Interviewer: The target is an HTH cro/C1-type domain-containing protein from Zavarzinia, with this sequence: MSAARALFAVVTALAQARLEKGLTLEAVASRVGVSAQALDQWERRQVMPRLENLFGWARALGMTIRVTSGEDQ

The starting antibody Fv, numbered sequentially along each chain, is: VH: QVQLVQSGAEVQKPGASVKVSCKASGYDFDLHGMNWVRQATGQGLEWMGWMLPILGLVGYAQKFQGRVTLTRNTSISTAYMELTSLRSEDTAVYYCATLILKPKGRPTLREYWGQGTLVTVSS VL: DIQLTQSPSSLSASVGDSVTITCRASQGIGKLLAWYQQRPGKVPEVLIYAASTLQSGVPSRFSGSGSGTDFTLTISSLQPEDVATYYCQKRSFGPNTFGQGTRLEIK

Here is the predicted structure of the unmutated complex.
């Protein structure tokens, strides 16, 4: 499994969470501190977010990114 | 074009186990969670658990904790649900389902279901 | 452990009627609620997600509202093909509980 594919899984999960919660691009982008255009590019996987923005994106959706020991690894 | 094709009907005795497969096509299997839901005849829908194939992450409904195991083989885009210590109450149709992000135009969510697998548990 | 309770358990109505089905969550779930239709002999299909967002291809006579603990599915101008069982579901990462279902019949 490549690191890029793992990142795509996270981005897909965050985009799905926004849509499931009925939140607009504008609302989430404002909480992250970026433009709606930037968030749209992330969701479409046209541009990858910087690491700090990835954590901010998760927080804006009420989600947490955690690192754990991988029993499944 | 998205398709989930499940394995065929099973007949099992109480105390046995069953493993239902769900072969996915038409989307990136690794990146989308797979849910398992069952429905006894004439009854409601009951969520059993989910799995994210890329990492093998699972979550189980409390009712099935300890009896259900969700696995996958990413090389053939196939998810599996195994239910052990079967009882007559486990007689049901078992479904796999996945929620897919569709990026066309305005991003939307679309859910796809397998055709269902009847599992009958009788002595 | 979130429980969803639907009302009514069953109902019967005439073509052209407007019907309402409710779903109550045991604790607040924001807008994390979907509505499903399951026609006899068919797999379930999503009508509405995020409490009020109509799934692509679903007729506009279906609408959803609510947030928090109380949610409503409304079917206006009931059609013969709307004979089905309707389920609410909490949709999120993690547990995705279903309501017990509401059976709709046409008289």
């Amino acid at each position: 499994m490549s690191a890029a594919r793992a990142l795509f899984a996270v981005v897909t999960a965050l985009a799905q969470a926004r849509l499931e919660k009925g939140l607009t691009l504008e609302a989430v982008a404002s909480r992250v501190g970026v433009s709606a255009q930037a968030l749209d590019q992330w969701e479409r996987r046209q541009v990858m977010p910087r690491l700090e923005n990835l954590f901010g994106w998760a927080r804006a959706l009420g989600m947490t990114i955690r690192v754990t020991s991988g029993e499944d690894q | 074009q998205v398709q989930l094709v499940q394995s065929g009907a099973e007949v099992q005795k109480p105390g046995a186990s069953v493993k239902v497969s769900c072969k996915a096509s038409g989307y990136d299997f690794d990146l989308h969670g797979m849910n398992w839901v069952r429905q006894a005849t004439g009854q409601g829908l009951e969520w059993m658990g989910w799995m994210l194939p890329i990492l093998g992450l699972v979550g189980y409904a409390q009712k099935f904790q300890g009896r259900v195991t969700l696995t996958r083989n990413t090389s053939i885009s196939t998810a599996y649900m195994e239910l052990t210590s079967l009882r007559s109450e486990d007689t049901a149709v078992y479904y796999c389902a996945t929620l897919i992000l569709k990026p066309k135009g305005r991003p939307t969510l679309r859910e796809y279901w397998g055709q269902g697998t009847l599992v009958t548990v009788s002595s | 452990d979130i429980q969803l309770t639907q009302s009514p358990s069953s109902l019967s109505a005439s073509v052209g009627d407007s019907v309402t089905i409710t779903c109550r969550a045991s604790q607040g779930i924001g807008k994390l609620l979907a509505w499903y239709q399951q026609r006899p002999g068919k797999v379930p299909e999503v009508l509405i997600y995020a409490a009020s967002t109509l799934q692509s291809g679903v007729p506009s006579r279906f609408s959803g509202s609510g947030s928090g603990t109380d949610f409503t599915l409304t079917i206006s101008s009931l059609q013969p093909e709307d004979v089905a069982t309707y389920y609410c579901q909490k949709r999120s990462f993690g547990p995705n509980t279903f309501g017990q279902g509401t059976r709709l019949e046409i008289k």

Designer: All structures and effects here are computed predictions, and none rests on a binding measurement.

Interviewer: What does VL R91Y do?

Designer: It is predicted to destabilize the complex severely. Arg91, in CDR-L3, lies against target Glu20 and forms a salt bridge with it. With tyrosine, no reliable binding arrangement emerges, which suggests that the charge pair is an anchor.

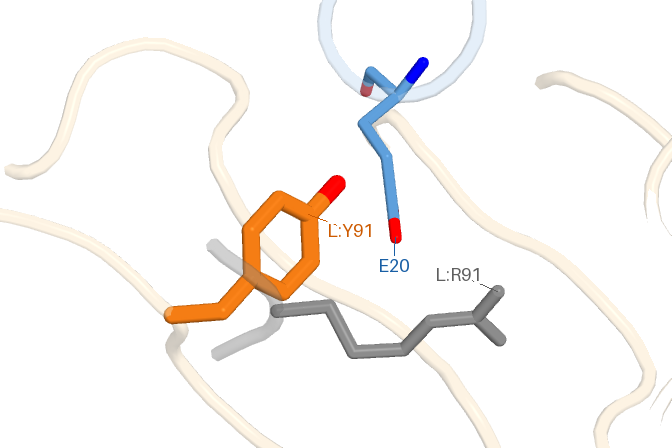
VL R91Y is overlaid on the reference pose near target Glu20, with the old side chain gray, the new one orange and the target's residues blue. Only one of the repeated predictions is pictured each time, with dashes for its possible hydrogen bonds; the text counts only contacts that most of the models share.

Interviewer: And VH P103T, in CDR-H3?

Designer: The modelled interface improves. Proline only grazes target Arg44, whereas threonine rests against it. VH Leu99 also trades its packing against target Gln16 for a backbone hydrogen bond to that residue. Removing the rigid proline may let the loop settle differently. This variant becomes the reference.

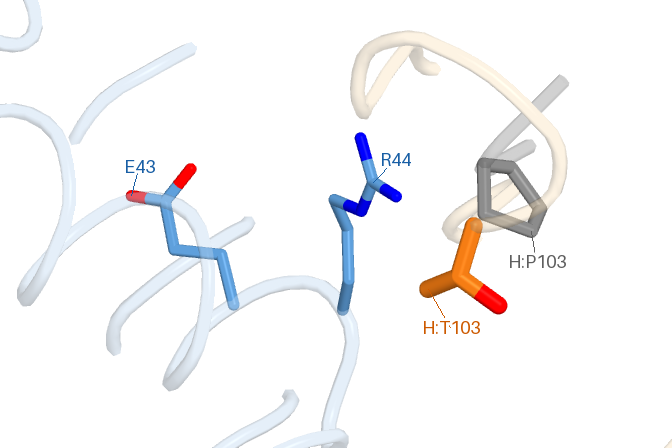
VH P103T is shown with target Glu43 and Arg44.

Interviewer: What about VL L32S?

Designer: It is predicted to be harmless, but no help. This CDR-L1 leucine lies against target Glu20 and Lys21, which serine hardly reaches. That packing seems dispensable, but the reference keeps leucine.

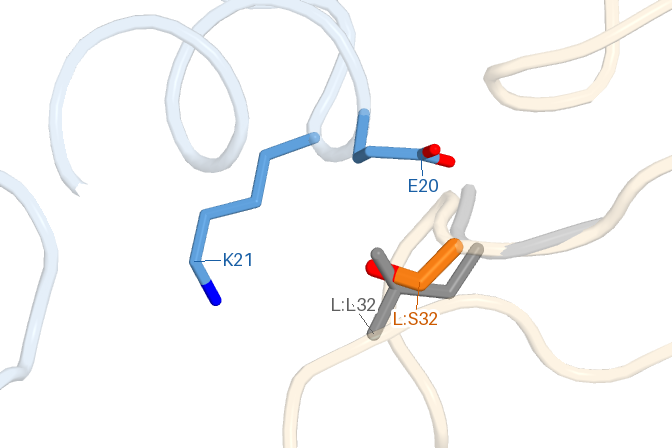
VL L32S appears beside target Glu20 and Lys21.

Interviewer: How does VH G56T fare?

Designer: The modelled interface is essentially unchanged. Gly56, in CDR-H2, has no lasting contact with the target, and threonine merely brushes target Gln73, apparently too lightly to matter. Glycine stays.

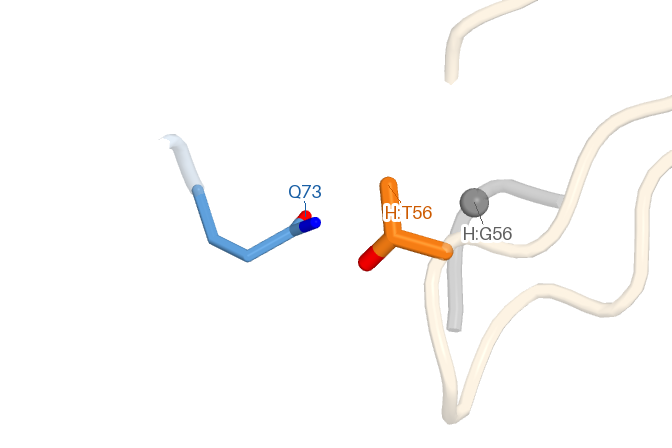
VH G56T is drawn with target Gln73.

Interviewer: What happens with VH L109G?

Designer: That is expected to hurt badly. Leu109, in CDR-H3, covers Gln16, Leu19 and Glu20 on a target helix. With glycine, the complex has no dependable predicted arrangement. Losing the side chain probably removes central hydrophobic packing and may also loosen the loop.

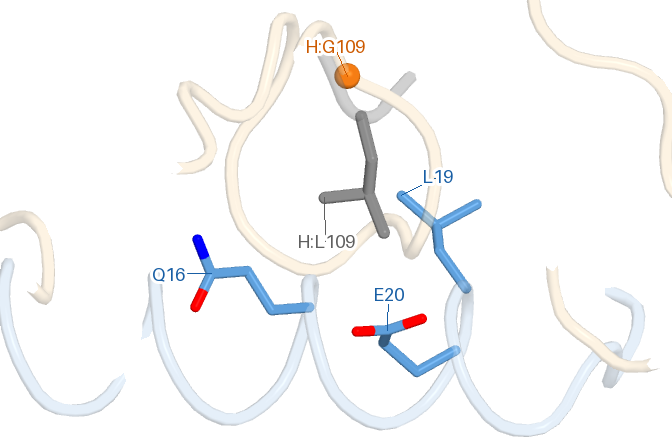
VH L109G is superimposed on the reference pose, with target Gln16, Leu19 and Glu20.

Interviewer: And VH P107F, in the same loop?

Designer: It is predicted to be harmful. Proline skims target Leu19, Asp40, Glu43 and Arg44. Phenylalanine presses against Leu19, Glu43 and Arg44, but VH Thr103 loses its packing against Arg44. The ring may gain its contacts at the expense of the loop's overall fit.

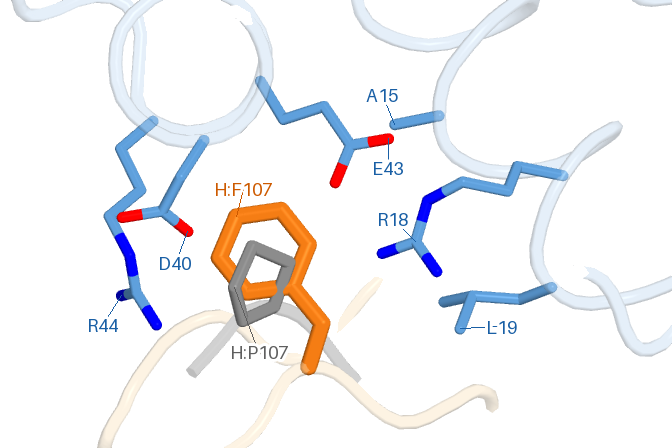
VH P107F is shown among target Ala15, Arg18, Leu19, Asp40, Glu43 and Arg44.

Interviewer: What comes of VH L31F, in CDR-H1?

Designer: The modelled interface deteriorates. Leucine and phenylalanine both sit against target Arg5, Phe8 and Ala9, so the contacts don't explain it. Possibly the rigid ring fits this helical surface less well.

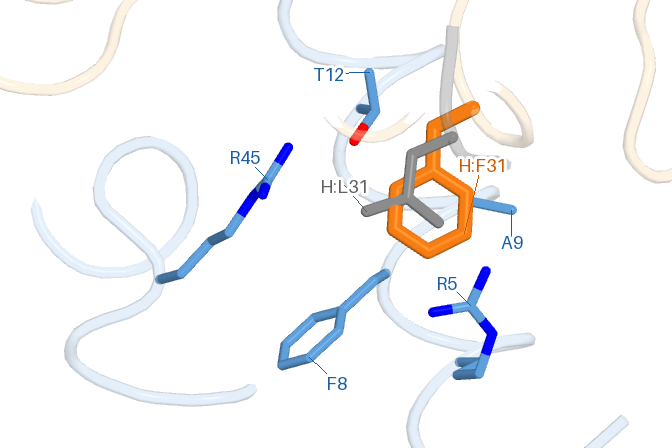
VH L31F appears with target Arg5, Phe8, Ala9, Thr12 and Arg45.

Interviewer: What about nearby VH D28S?

Designer: It is expected to make little difference. Asp28 forms salt bridges with target Arg5 and Arg45, while serine keeps only a faint contact with Arg5. Those bridges may add little because VH Asp30 also pairs with Arg5. The reference retains aspartate.

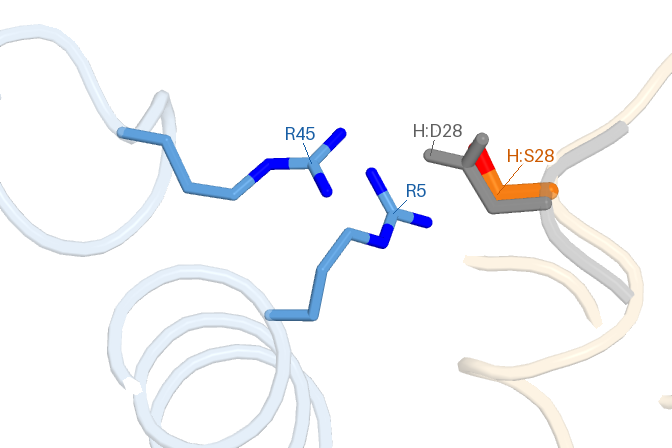
VH D28S is drawn beside target Arg5 and Arg45.

Interviewer: How does VH L109I turn out?

Designer: It is predicted to stabilize the complex, and becomes the reference. Isoleucine covers the same target residues as leucine: Gln16, Leu19 and Glu20. The contacts alone don't account for the gain, though branching closer to the backbone may steady the loop while preserving the hydrophobic bulk that glycine lacks.

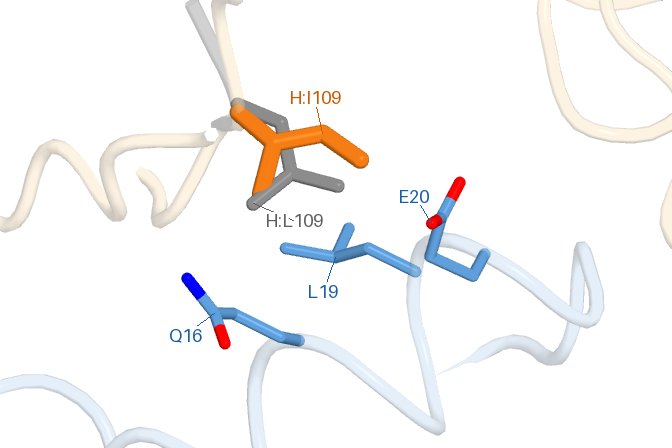
VH L109I is shown against target Gln16, Leu19 and Glu20.

Interviewer: What does VH L31F + VL F93R do?

Designer: The pair is expected to hurt. VH Phe31 keeps leucine's contacts with target Arg5, Phe8 and Ala9 and adds Arg45. In CDR-L3, Phe93 lies against target Ala13 and Met63, while arginine finds no stable partner. A charge seems ill suited to that nonpolar patch, but L31F is already unfavorable alone, so the arginine's share is unclear.

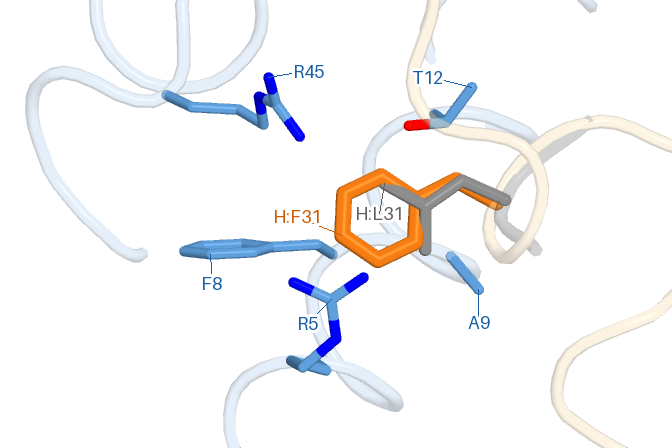
VH L31F is shown with target Arg5, Phe8, Ala9, Thr12 and Arg45.

Interviewer: And VH L31I + L52G?

Designer: Together they are predicted to be helpful, and both enter the reference. Ile31 retains target Arg5, Phe8 and Ala9 and reaches Arg45 too. Position 52, in CDR-H2, makes no sustained target contact as either leucine or glycine, yet its neighbors' contacts shift: VH Pro53 now meets target Ala9, and VH Ile54 leaves target Met1 and Arg5. Glycine may let this loop reseat, but neither replacement is tested alone, so neither can take the credit.

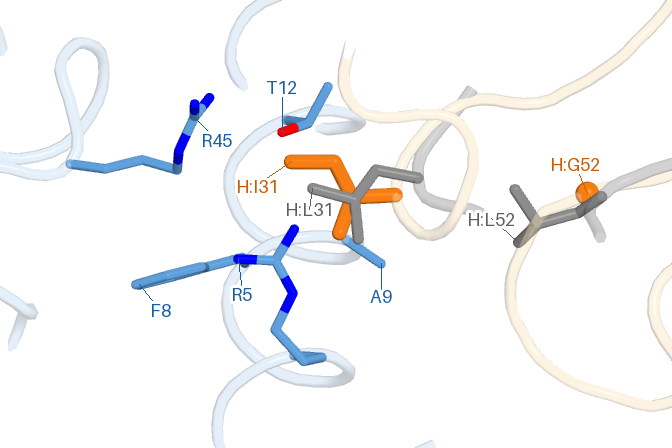
VH L31I + L52G is drawn with target Arg5, Phe8, Ala9, Thr12 and Arg45.

Interviewer: What is the effect of VL L32F?

Designer: It is predicted to destabilize the complex. Leucine touches target Glu20 and Lys21, but phenylalanine keeps only Lys21, and VL Phe93 loses contact with target Ala17. Since serine is tolerated here, excess bulk is a likelier cause than the lost Glu20 contact.

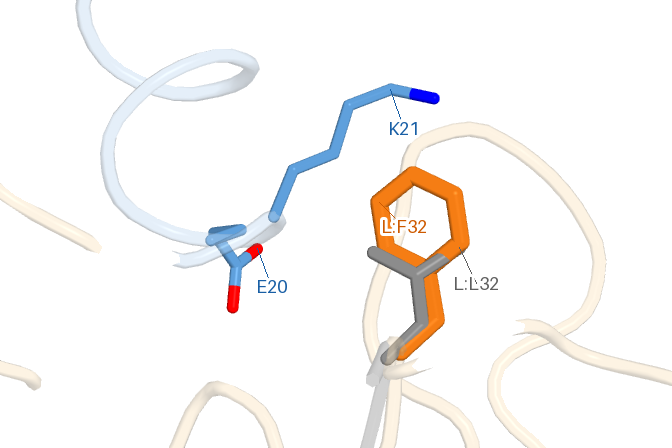
VL L32F appears next to target Glu20 and Lys21.

Interviewer: What about VH I31N + P107R?

Designer: The modelled interface deteriorates sharply. Asn31 keeps target Phe8 and Ala9 but gives up Arg5 and Arg45. Pro107 rests on target Glu43 and Arg44; arginine instead lies against Leu19 and Arg44 and forms salt bridges with Asp40 and Glu43, while bringing its charge close to the positive Arg18 and Arg44.

Elsewhere, VH Asp28 loses its salt bridge to target Arg5, and VH Leu99 and Thr103 lose their packing against target Gln16 and Arg44, respectively. Charge repulsion and a polar residue on a hydrophobic patch could both contribute, but their effects can't be separated.

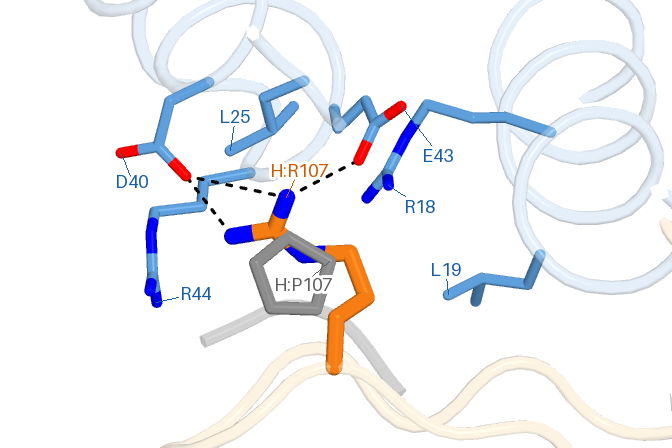
VH P107R is shown among target Arg18, Leu19, Leu25, Asp40, Glu43 and Arg44.

Interviewer: How does VH L101I fare, in CDR-H3?

Designer: It is expected to hurt. Leucine sits on target Thr12 and Ala15, whereas isoleucine shifts along the helix to Ala15, Gln16 and Leu19. VL Phe93 gains contact with target Gln16, but VH Leu99 loses its backbone hydrogen bond to that residue and VH Ile109 its packing there. VH Pro107 also leaves target Glu43. The swap that suits position 109 seems to unsettle the loop here.

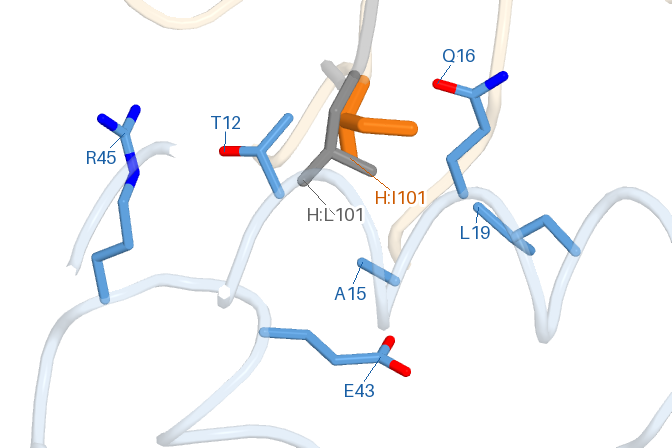
VH L101I is drawn with target Thr12, Ala15, Gln16, Leu19, Glu43 and Arg45.

Interviewer: And its neighbor, VH I100S?

Designer: That replacement is predicted to be harmful. Both side chains make only glancing contact with target Gln16, so the interface offers no explanation. Isoleucine may instead support the shape of CDR-H3.

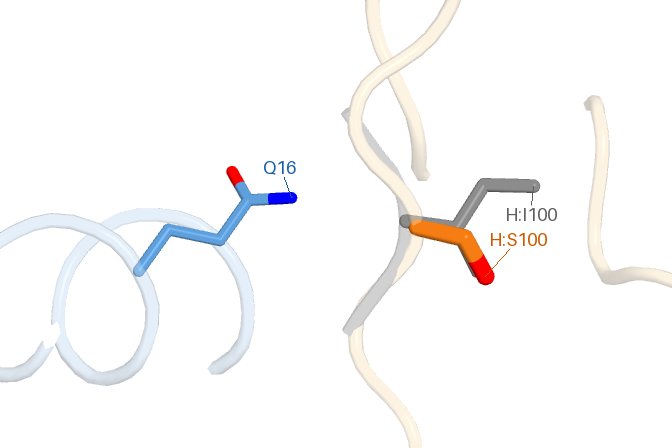
VH I100S appears beside target Gln16.

Interviewer: What happens with VH H32N + G56A?

Designer: The modelled interface deteriorates. His32, in CDR-H1, rests against target Thr12, while asparagine only brushes Thr12 and Gln16. Position 56 stays clear of the target with either residue, and VH Pro107 loses contact with target Glu43. Since threonine is tolerated at 56, losing histidine is the likelier cause, though this pair doesn't prove it.

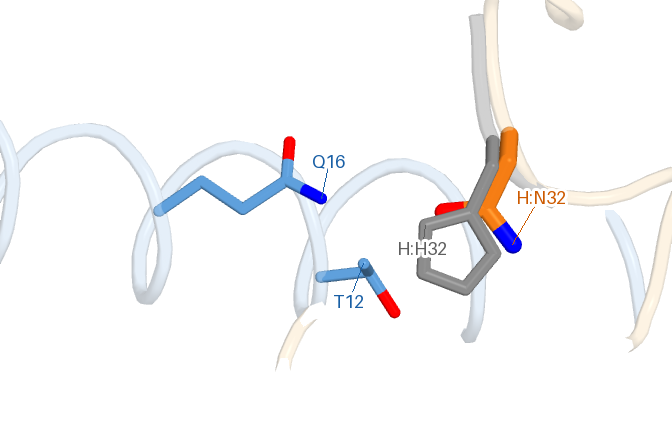
VH H32N is shown with target Thr12 and Gln16.

Interviewer: Which design is best overall?

Designer: The one carrying VH L31I + L52G + P103T + L109I, with VL unchanged. Its modelled interface is greatly improved over the start and is predicted with confidence. Its sequence is: VH: QVQLVQSGAEVQKPGASVKVSCKASGYDFDIHGMNWVRQATGQGLEWMGWMGPILGLVGYAQKFQGRVTLTRNTSISTAYMELTSLRSEDTAVYYCATLILKTKGRPTIREYWGQGTLVTVSS VL: DIQLTQSPSSLSASVGDSVTITCRASQGIGKLLAWYQQRPGKVPEVLIYAASTLQSGVPSRFSGSGSGTDFTLTISSLQPEDVATYYCQKRSFGPNTFGQGTRLEIK

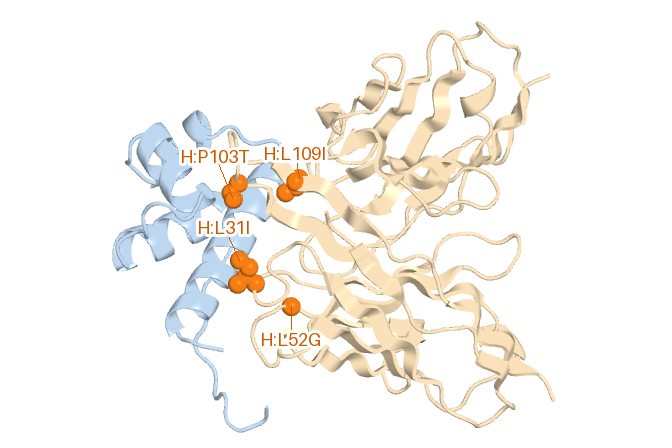
The whole final complex shows the target in pale blue and the binder in pale orange, with side chains that differ from the start as orange spheres.

Interviewer: What does this target want from a binder?

Designer: The predictions favor two anchors around target Glu20: arginine at VL 91 for the salt bridge, and a branched hydrophobic side chain at VH 109, preferably isoleucine, which also covers target Gln16 and Leu19. Along the same helix they favor leucine at VH 101 and probably histidine at VH 32, both against target Thr12. An aliphatic residue suits VH 31, against target Phe8 and Ala9, with isoleucine favored in combination with glycine at VH 52.

Near target Arg44, they favor threonine at VH 103 and proline at VH 107. Isoleucine is worth keeping at VH 100 despite its scant contact. VH 28, VH 56 and VL 32 each tolerate a small polar residue.

They disfavor removing either anchor, placing phenylalanine at VH 31, VH 107 or VL 32, and, less certainly, placing arginine at VH 107 or VL 93. Added contacts are not expected to help when they cost the surrounding loop its fit.